The target was a DUF1858 domain-containing protein from Bacillota.

Target sequence: MAKITENTLIADCININPESPRILMSYGMHCLGCAMAHGETIGEAVSVHGQDLQELLEKLNEGVEE

Starting minibinder sequence: SAEEMERRLVDNYVKTIRYAVDRGEVEMARELMEGVMRHNSKRVVRRVLRRLIRIARRVIAEDPEKRAEKIEILRLFKRYLREAQ

Folding the sequences together gives this model.
């Protein structure tokens, strides 16, 4: 199972970590539908919204095996 | 192909919004679905809503937890589907 990286599409996160919707929204990604529709990666979404990329990636990978 | 890419996008939307349906999270379901509606064609929106309505009915029938909230989500999705016609 691939881990979630800055190059992972926002839309694909649900297929890797089933808790990703809650995690992404908790880090201030209020228009998740927008990020998914525009095909944004996590790295792209964080730079637009000013979020801590490393902290988000750590949270998204909790319990996810490489 | 363009059809396969659309199918995958619809699948990902449904899985993502199903997270809120399964948990009776009304505001999360609203926010996520409204985002889909703002950024996709009516055809894509209708595909997502038809699947979510079937899912919500099943979840309501099978899981008593937060059933009132899940019914509220179902009513919301039905209203959105009417608007997307």

All structures and binding outcomes here were computed, and none has been measured.

Given R23A, the first design was expected to fall short of the running best, then the starting sequence, in binding the target. Arg23, on the binder's first helix, had formed a salt bridge with target Glu19 while lying near the like-charged target Arg22. Alanine made no lasting contact, so the salt bridge was apparently worth more than any repulsion cost.

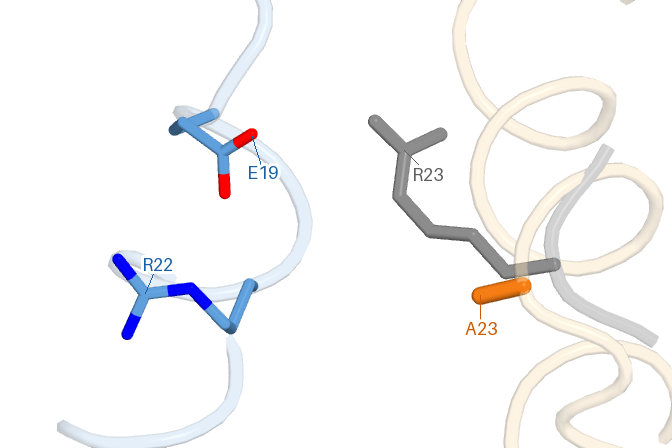
R23A beside target Glu19 and Arg22, with the old side chain gray, the new one orange and target residues blue. Dashes in these pictures mark polar contacts in a single prediction; only those that persist from model to model count as bonds in the text.

With R38M, the binder ranked alongside the running best in predicted binding. Arg38, on the second helix, had only grazed target Cys31, and methionine found no stable partner, suggesting a peripheral position. Binder Met28 gained contact with target Pro21, without evident benefit.

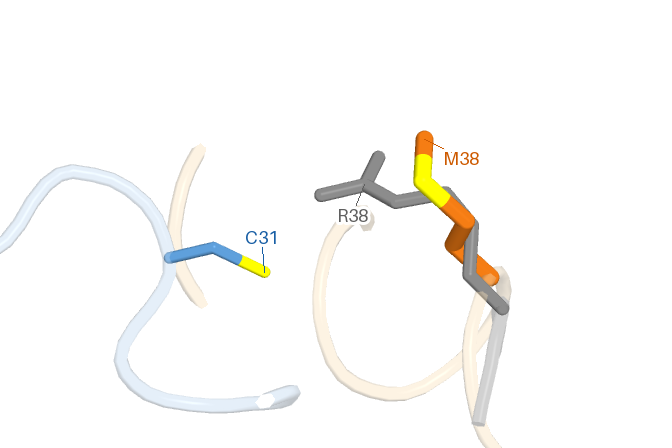
R38M near target Cys31.

For Y19H, predicted target affinity was far lower than for the running best. Tyr19, on the first helix, had rested against target Pro18, Glu19, Pro21 and Arg22 and hydrogen-bonded to both charged residues. The histidine design could not be placed reliably on the target. Its smaller, more polar ring probably could not reproduce tyrosine's broad contact and long reach.

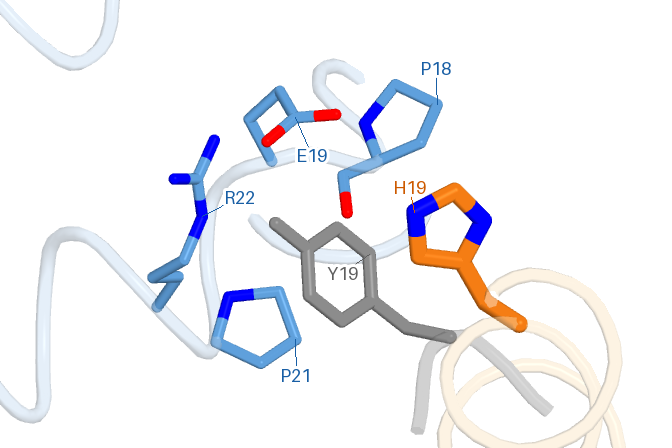
Y19H with target Pro18, Glu19, Pro21 and Arg22.

Given H39V, the design was expected to roughly equal the running best in binding. Valine kept the contact that His39, on the second helix, had made with target Cys34, and binder Met28 again reached target Pro21. The imidazole ring therefore seemed dispensable here.

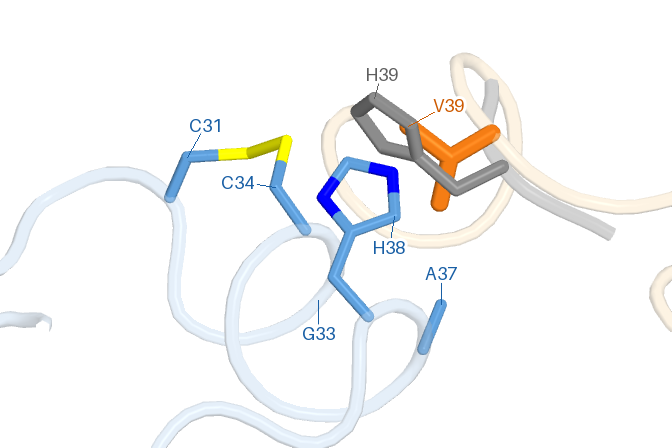
H39V with target Cys31, Gly33, Cys34, Ala37 and His38.

With E31D, the binder likely ranked level with the running best in modelled binding. Glu31, on the second helix, had leaned on target Met25, whereas the shorter aspartate held no persistent contact. Binder His39 gained a hydrogen bond to target His38. Either the lost contact mattered little or the new bond offset it.

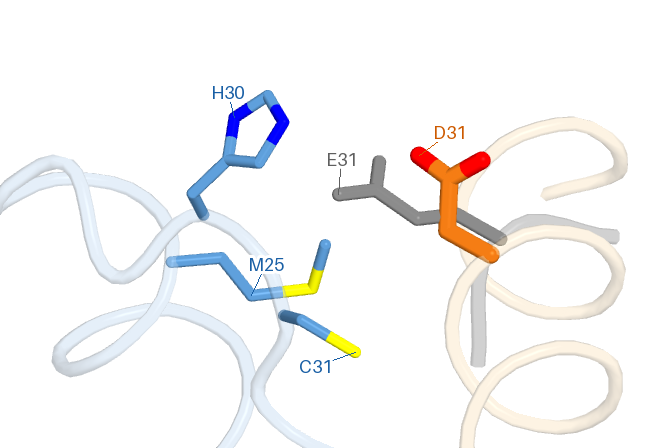
E31D with target Met25, His30 and Cys31.

Variant K15L had a predicted affinity similar to that of the running best. Lys15, on the first helix, had lain against target Ile14 and hydrogen-bonded to target Asn15. Leucine kept only the Ile14 contact, where its nonpolar surface may have made up for the missing bond.

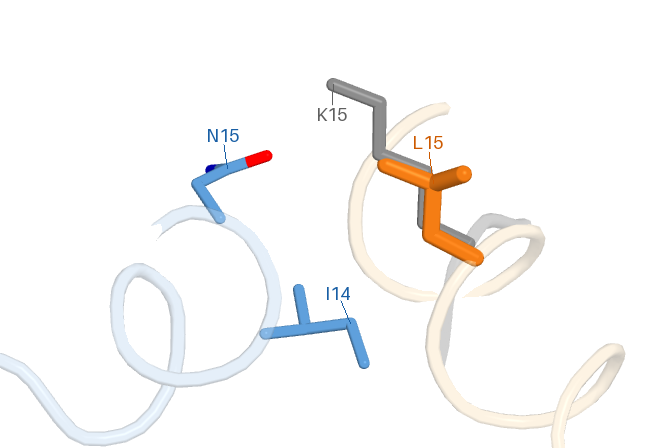
K15L beside target Ile14 and Asn15.

Given G35L, the design was expected to fall far short of the running best in binding. Gly35, on the second helix, had lightly brushed target Gly33, and with leucine no dependable binding arrangement emerged. The glycine probably mattered for the space it left, letting the helix approach the target backbone closely.

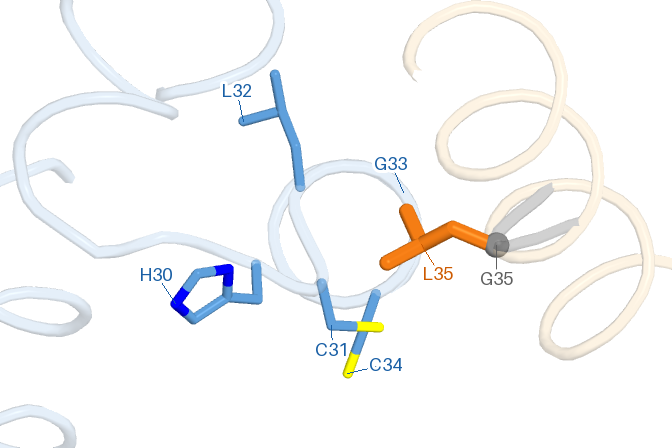
G35L, laid onto the earlier design's pose, with target His30, Cys31, Leu32, Gly33 and Cys34.

With Y19A, the binder ranked far below the running best in predicted binding, and its position on the target was uncertain. Alanine removed both the ring that had covered target Pro18 and Pro21 and the hydroxyl available to target Glu19 and Arg22. Like the histidine result, this pointed to Tyr19 as an anchor.

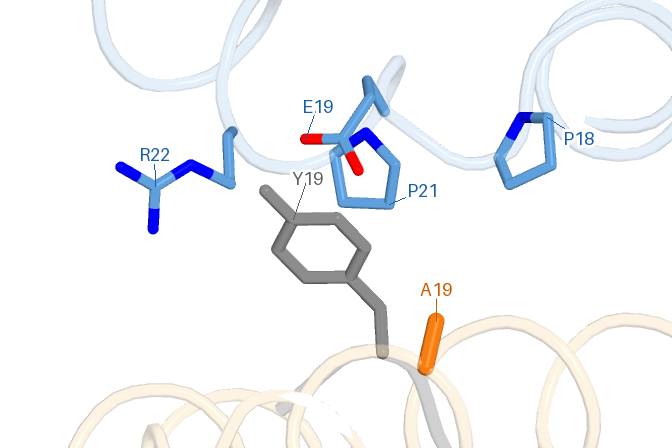
Y19A with target Pro18, Glu19, Pro21 and Arg22.

For T16L+N40E, computed affinity was lower than for the running best. Thr16, on the first helix, had touched target Pro21, while Asn40, in a binder loop, had only skimmed target Ala37. The modelled complex was too uncertain to assign new contacts. Leucine may have fitted poorly or the added charge may have been unwelcome, but the two changes could not be separated.

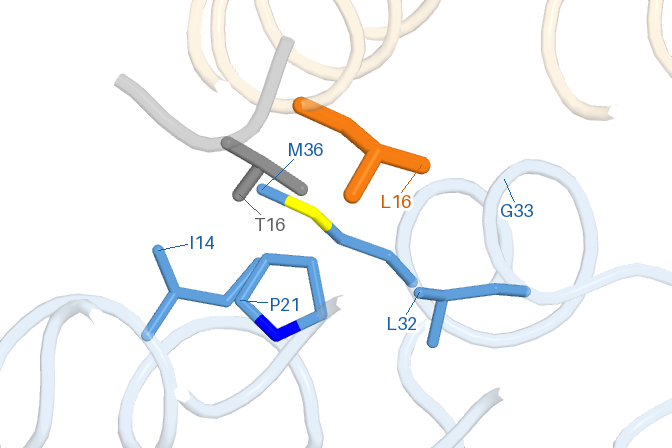
T16L with target Ile14, Pro21, Leu32, Gly33 and Met36.

Given E31H+R38E, the design was expected to surpass the running best in binding, and both changes were carried forward. His31 traded glutamate's contact with target Met25 for one with target His30, including a hydrogen bond to its backbone. Glu38 made no lasting contact where arginine had grazed target Cys31. Binder Met28 also met target Pro21, though it had done so in designs that brought no gain. The new hydrogen bond was a plausible contributor, but neither change was tested alone, and the charge reversal could also have helped.

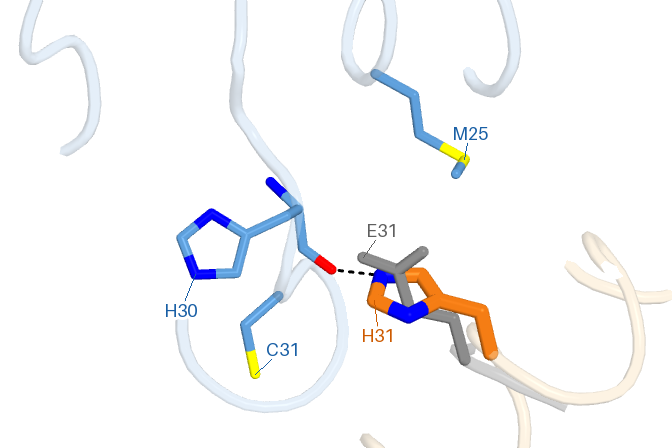
E31H with target Met25, His30 and Cys31.

With L9M+R23H, the binder likely ranked below the new running best in modelled binding. On the first helix, Met9 lost leucine's contact with target Met36, and His23 lost the salt bridge to target Glu19. Binder Tyr13 also gave up its contact with target Gly33 and its hydrogen bonds to the backbone of Gly33 and Ala37. New contacts from binder Asn12, Thr16 and His39 to target Asp12, Met36 and Ala37, respectively, evidently did not compensate. The result agreed with R23A, although L9M may have shared the responsibility.

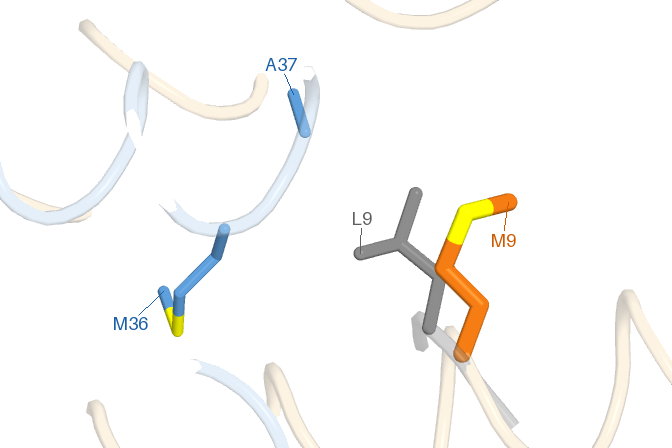
L9M beside target Met36 and Ala37.

Variant N12L had far lower predicted affinity than the running best. Asn12, on the first helix, had sat against target Ala11 and Ile14, hydrogen-bonding to the Ala11 backbone and to target Asn15. The leucine design found no convincing placement, suggesting that this close, partly polar site could not accommodate a bulky nonpolar group.

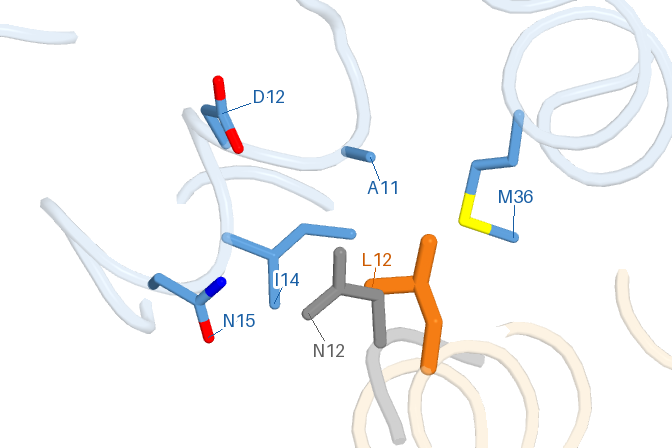
N12L with target Ala11, Asp12, Ile14, Asn15 and Met36.

Given T16Y, the design was expected to surpass the running best in binding, and it took over that role. Threonine had reached only target Pro21. Tyrosine extended into a hydrophobic pocket lined by target Ala11, Ile14, Pro21, Leu24, Leu32 and Met36, and hydrogen-bonded to the backbone of target Ile10. Filling the pocket while satisfying the hydroxyl probably outweighed the loss of binder Asn12's hydrogen bond to the target Ala11 backbone.

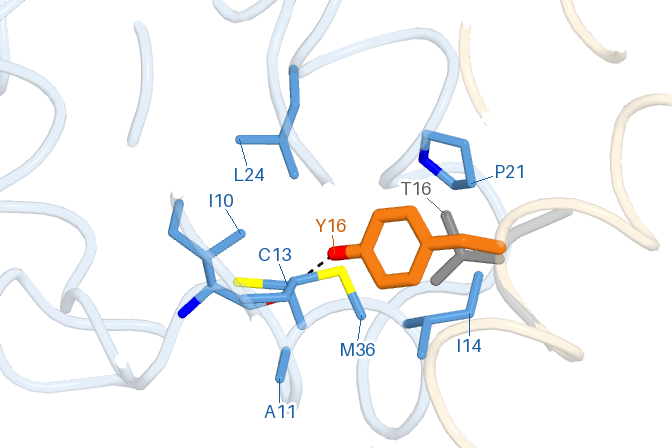
T16Y with target Ile10, Ala11, Cys13, Ile14, Pro21, Leu24 and Met36.

With Y16I, the binder ranked far below the running best in predicted binding and had no well-defined position on the target. Isoleucine lacked both the length to fill the pocket and a hydroxyl for the target Ile10 backbone. Together with the earlier leucine-containing design, this suggested that hydrophobicity alone was insufficient at position 16.

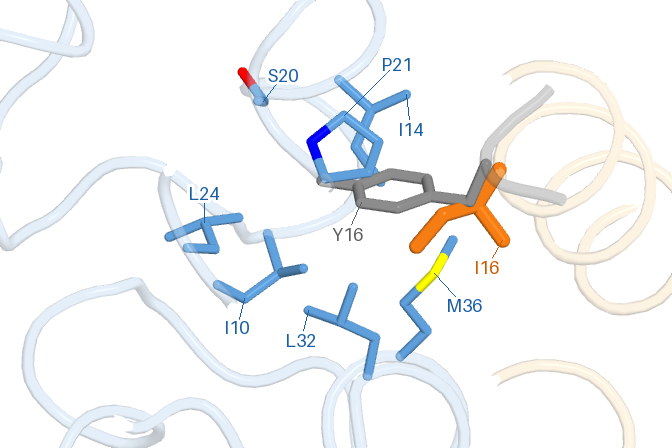
Y16I with target Ile10, Ile14, Ser20, Pro21, Leu24, Leu32 and Met36.

For K15I, modelled affinity was far lower than for the running best. Isoleucine kept the contact with target Ile14 and lost the hydrogen bond to target Asn15, just as leucine had without penalty, so the contacts did not explain the drop. Branching close to the backbone may have suited the helix poorly, or the position may have grown less tolerant since leucine was tried.

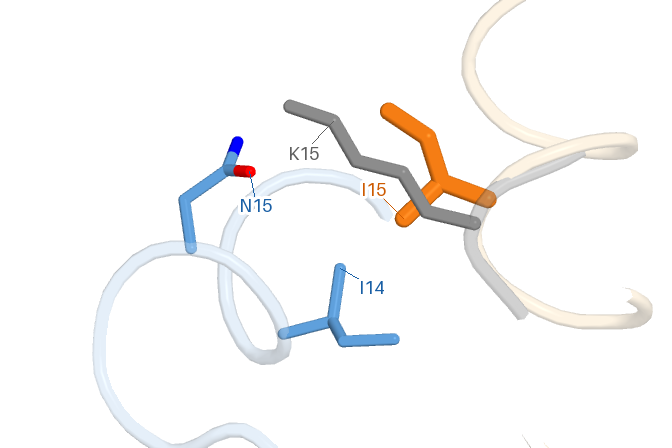
K15I beside target Ile14 and Asn15.

Given Y19V, the design was expected to fall far short of the running best in binding. Tyr19 had still been hydrogen-bonding to target Glu19 and lying across Glu19, Pro21 and Arg22. Short, nonpolar valine gave no trustworthy complex, so the pocket contacts of binder Tyr16 had apparently not made Tyr19 expendable.

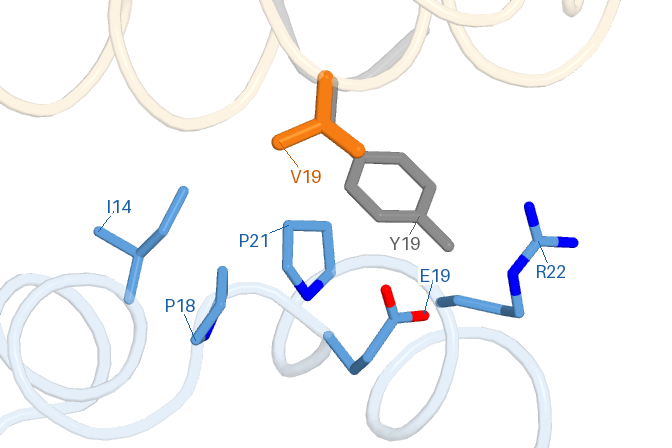
Y19V with target Ile14, Pro18, Glu19, Pro21 and Arg22.

With Y13W+R23A, the binder ranked far below the running best in computed binding. Tyr13, on the first helix, had contacted target Gly33 and Met36 and hydrogen-bonded to the backbone of Gly33 and Ala37. Tryptophan lay against Met36 and Ala37 but made neither bond. Ala23 gave up the salt bridge to target Glu19, and binder His39 lost contact with target Cys31. R23A alone had been less damaging in the starting design, so tryptophan probably added to the loss, though it was not tested separately.

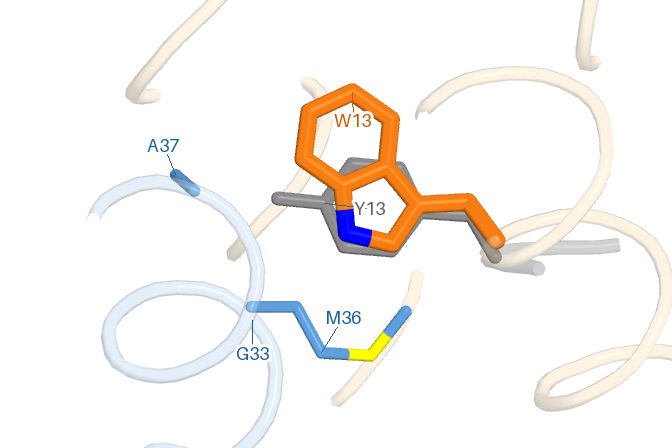
Y13W with target Gly33, Met36 and Ala37.

Variant N12S had higher predicted affinity than the running best and replaced it. Serine kept the contact with target Ala11 but dropped asparagine's hydrogen bond to target Asn15, so the contacts alone did not account for the gain. A smaller polar residue may have eased crowding one helical turn from binder Tyr16, which would also fit leucine's poor showing here.

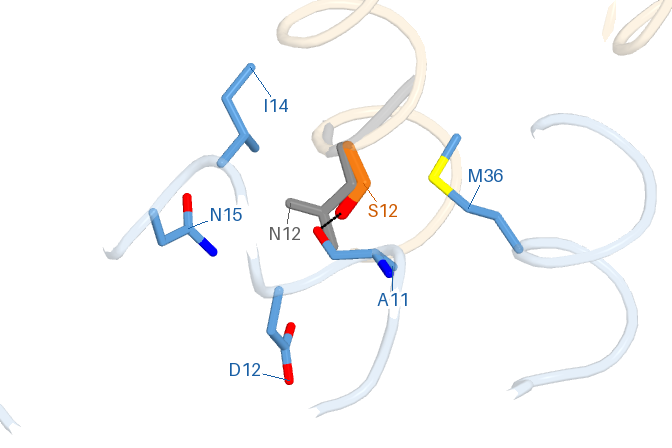
N12S with target Ala11, Asp12, Ile14, Asn15 and Met36.

The best design overall carried N12S+T16Y+E31H+R38E. It was predicted to bind far better than the starting design, with a confidently modelled interface.

Final sequence: SAEEMERRLVDSYVKYIRYAVDRGEVEMARHLMEGVMEHNSKRVVRRVLRRLIRIARRVIAEDPEKRAEKIEILRLFKRYLREAQ

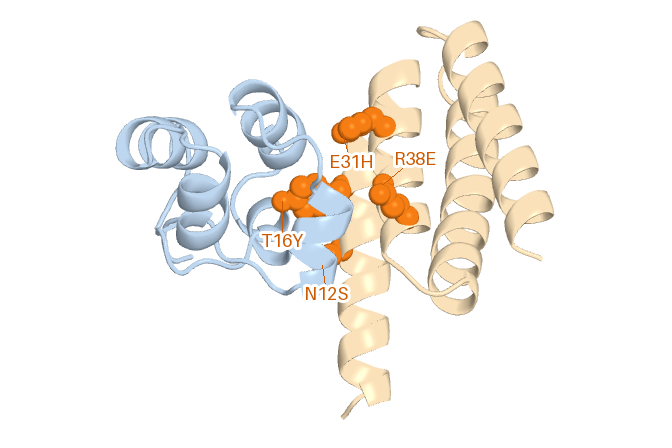
The final complex, with the target pale blue, the binder pale orange and side chains that differ from the start as orange spheres.

The predictions favored an interface built around tyrosines on the binder's first helix. Tyr16 filled the target's hydrophobic pocket and bonded to its Ile10 backbone, Tyr19 covered target Pro21 and Arg22 and bonded to Glu19, and Tyr13 bonded to the target backbone at Gly33 and Ala37. Each site appeared to want a ring tipped with a hydroxyl, though the evidence at position 13 came only from paired changes. Around them, the models preferred small, polar serine at 12 and arginine at 23 to pair with target Glu19. Lysine stayed at 15, where leucine had been tolerated, and Leu9 stayed against target Met36 and Ala37.

On the second helix, the predictions favored glycine at 35 and the combination of His31, bonded to the target His30 backbone, with Glu38. Binder Met28 and Leu32 supplied nonpolar contact around target Met25 but were never varied, while positions 38 and 39 each accepted a nonpolar replacement. The changes to avoid, by these predictions, were smaller residues in place of Tyr16 or Tyr19, bulky nonpolar side chains at 12 or 35, isoleucine at 15, loss of the Arg23 salt bridge and probably tryptophan at 13.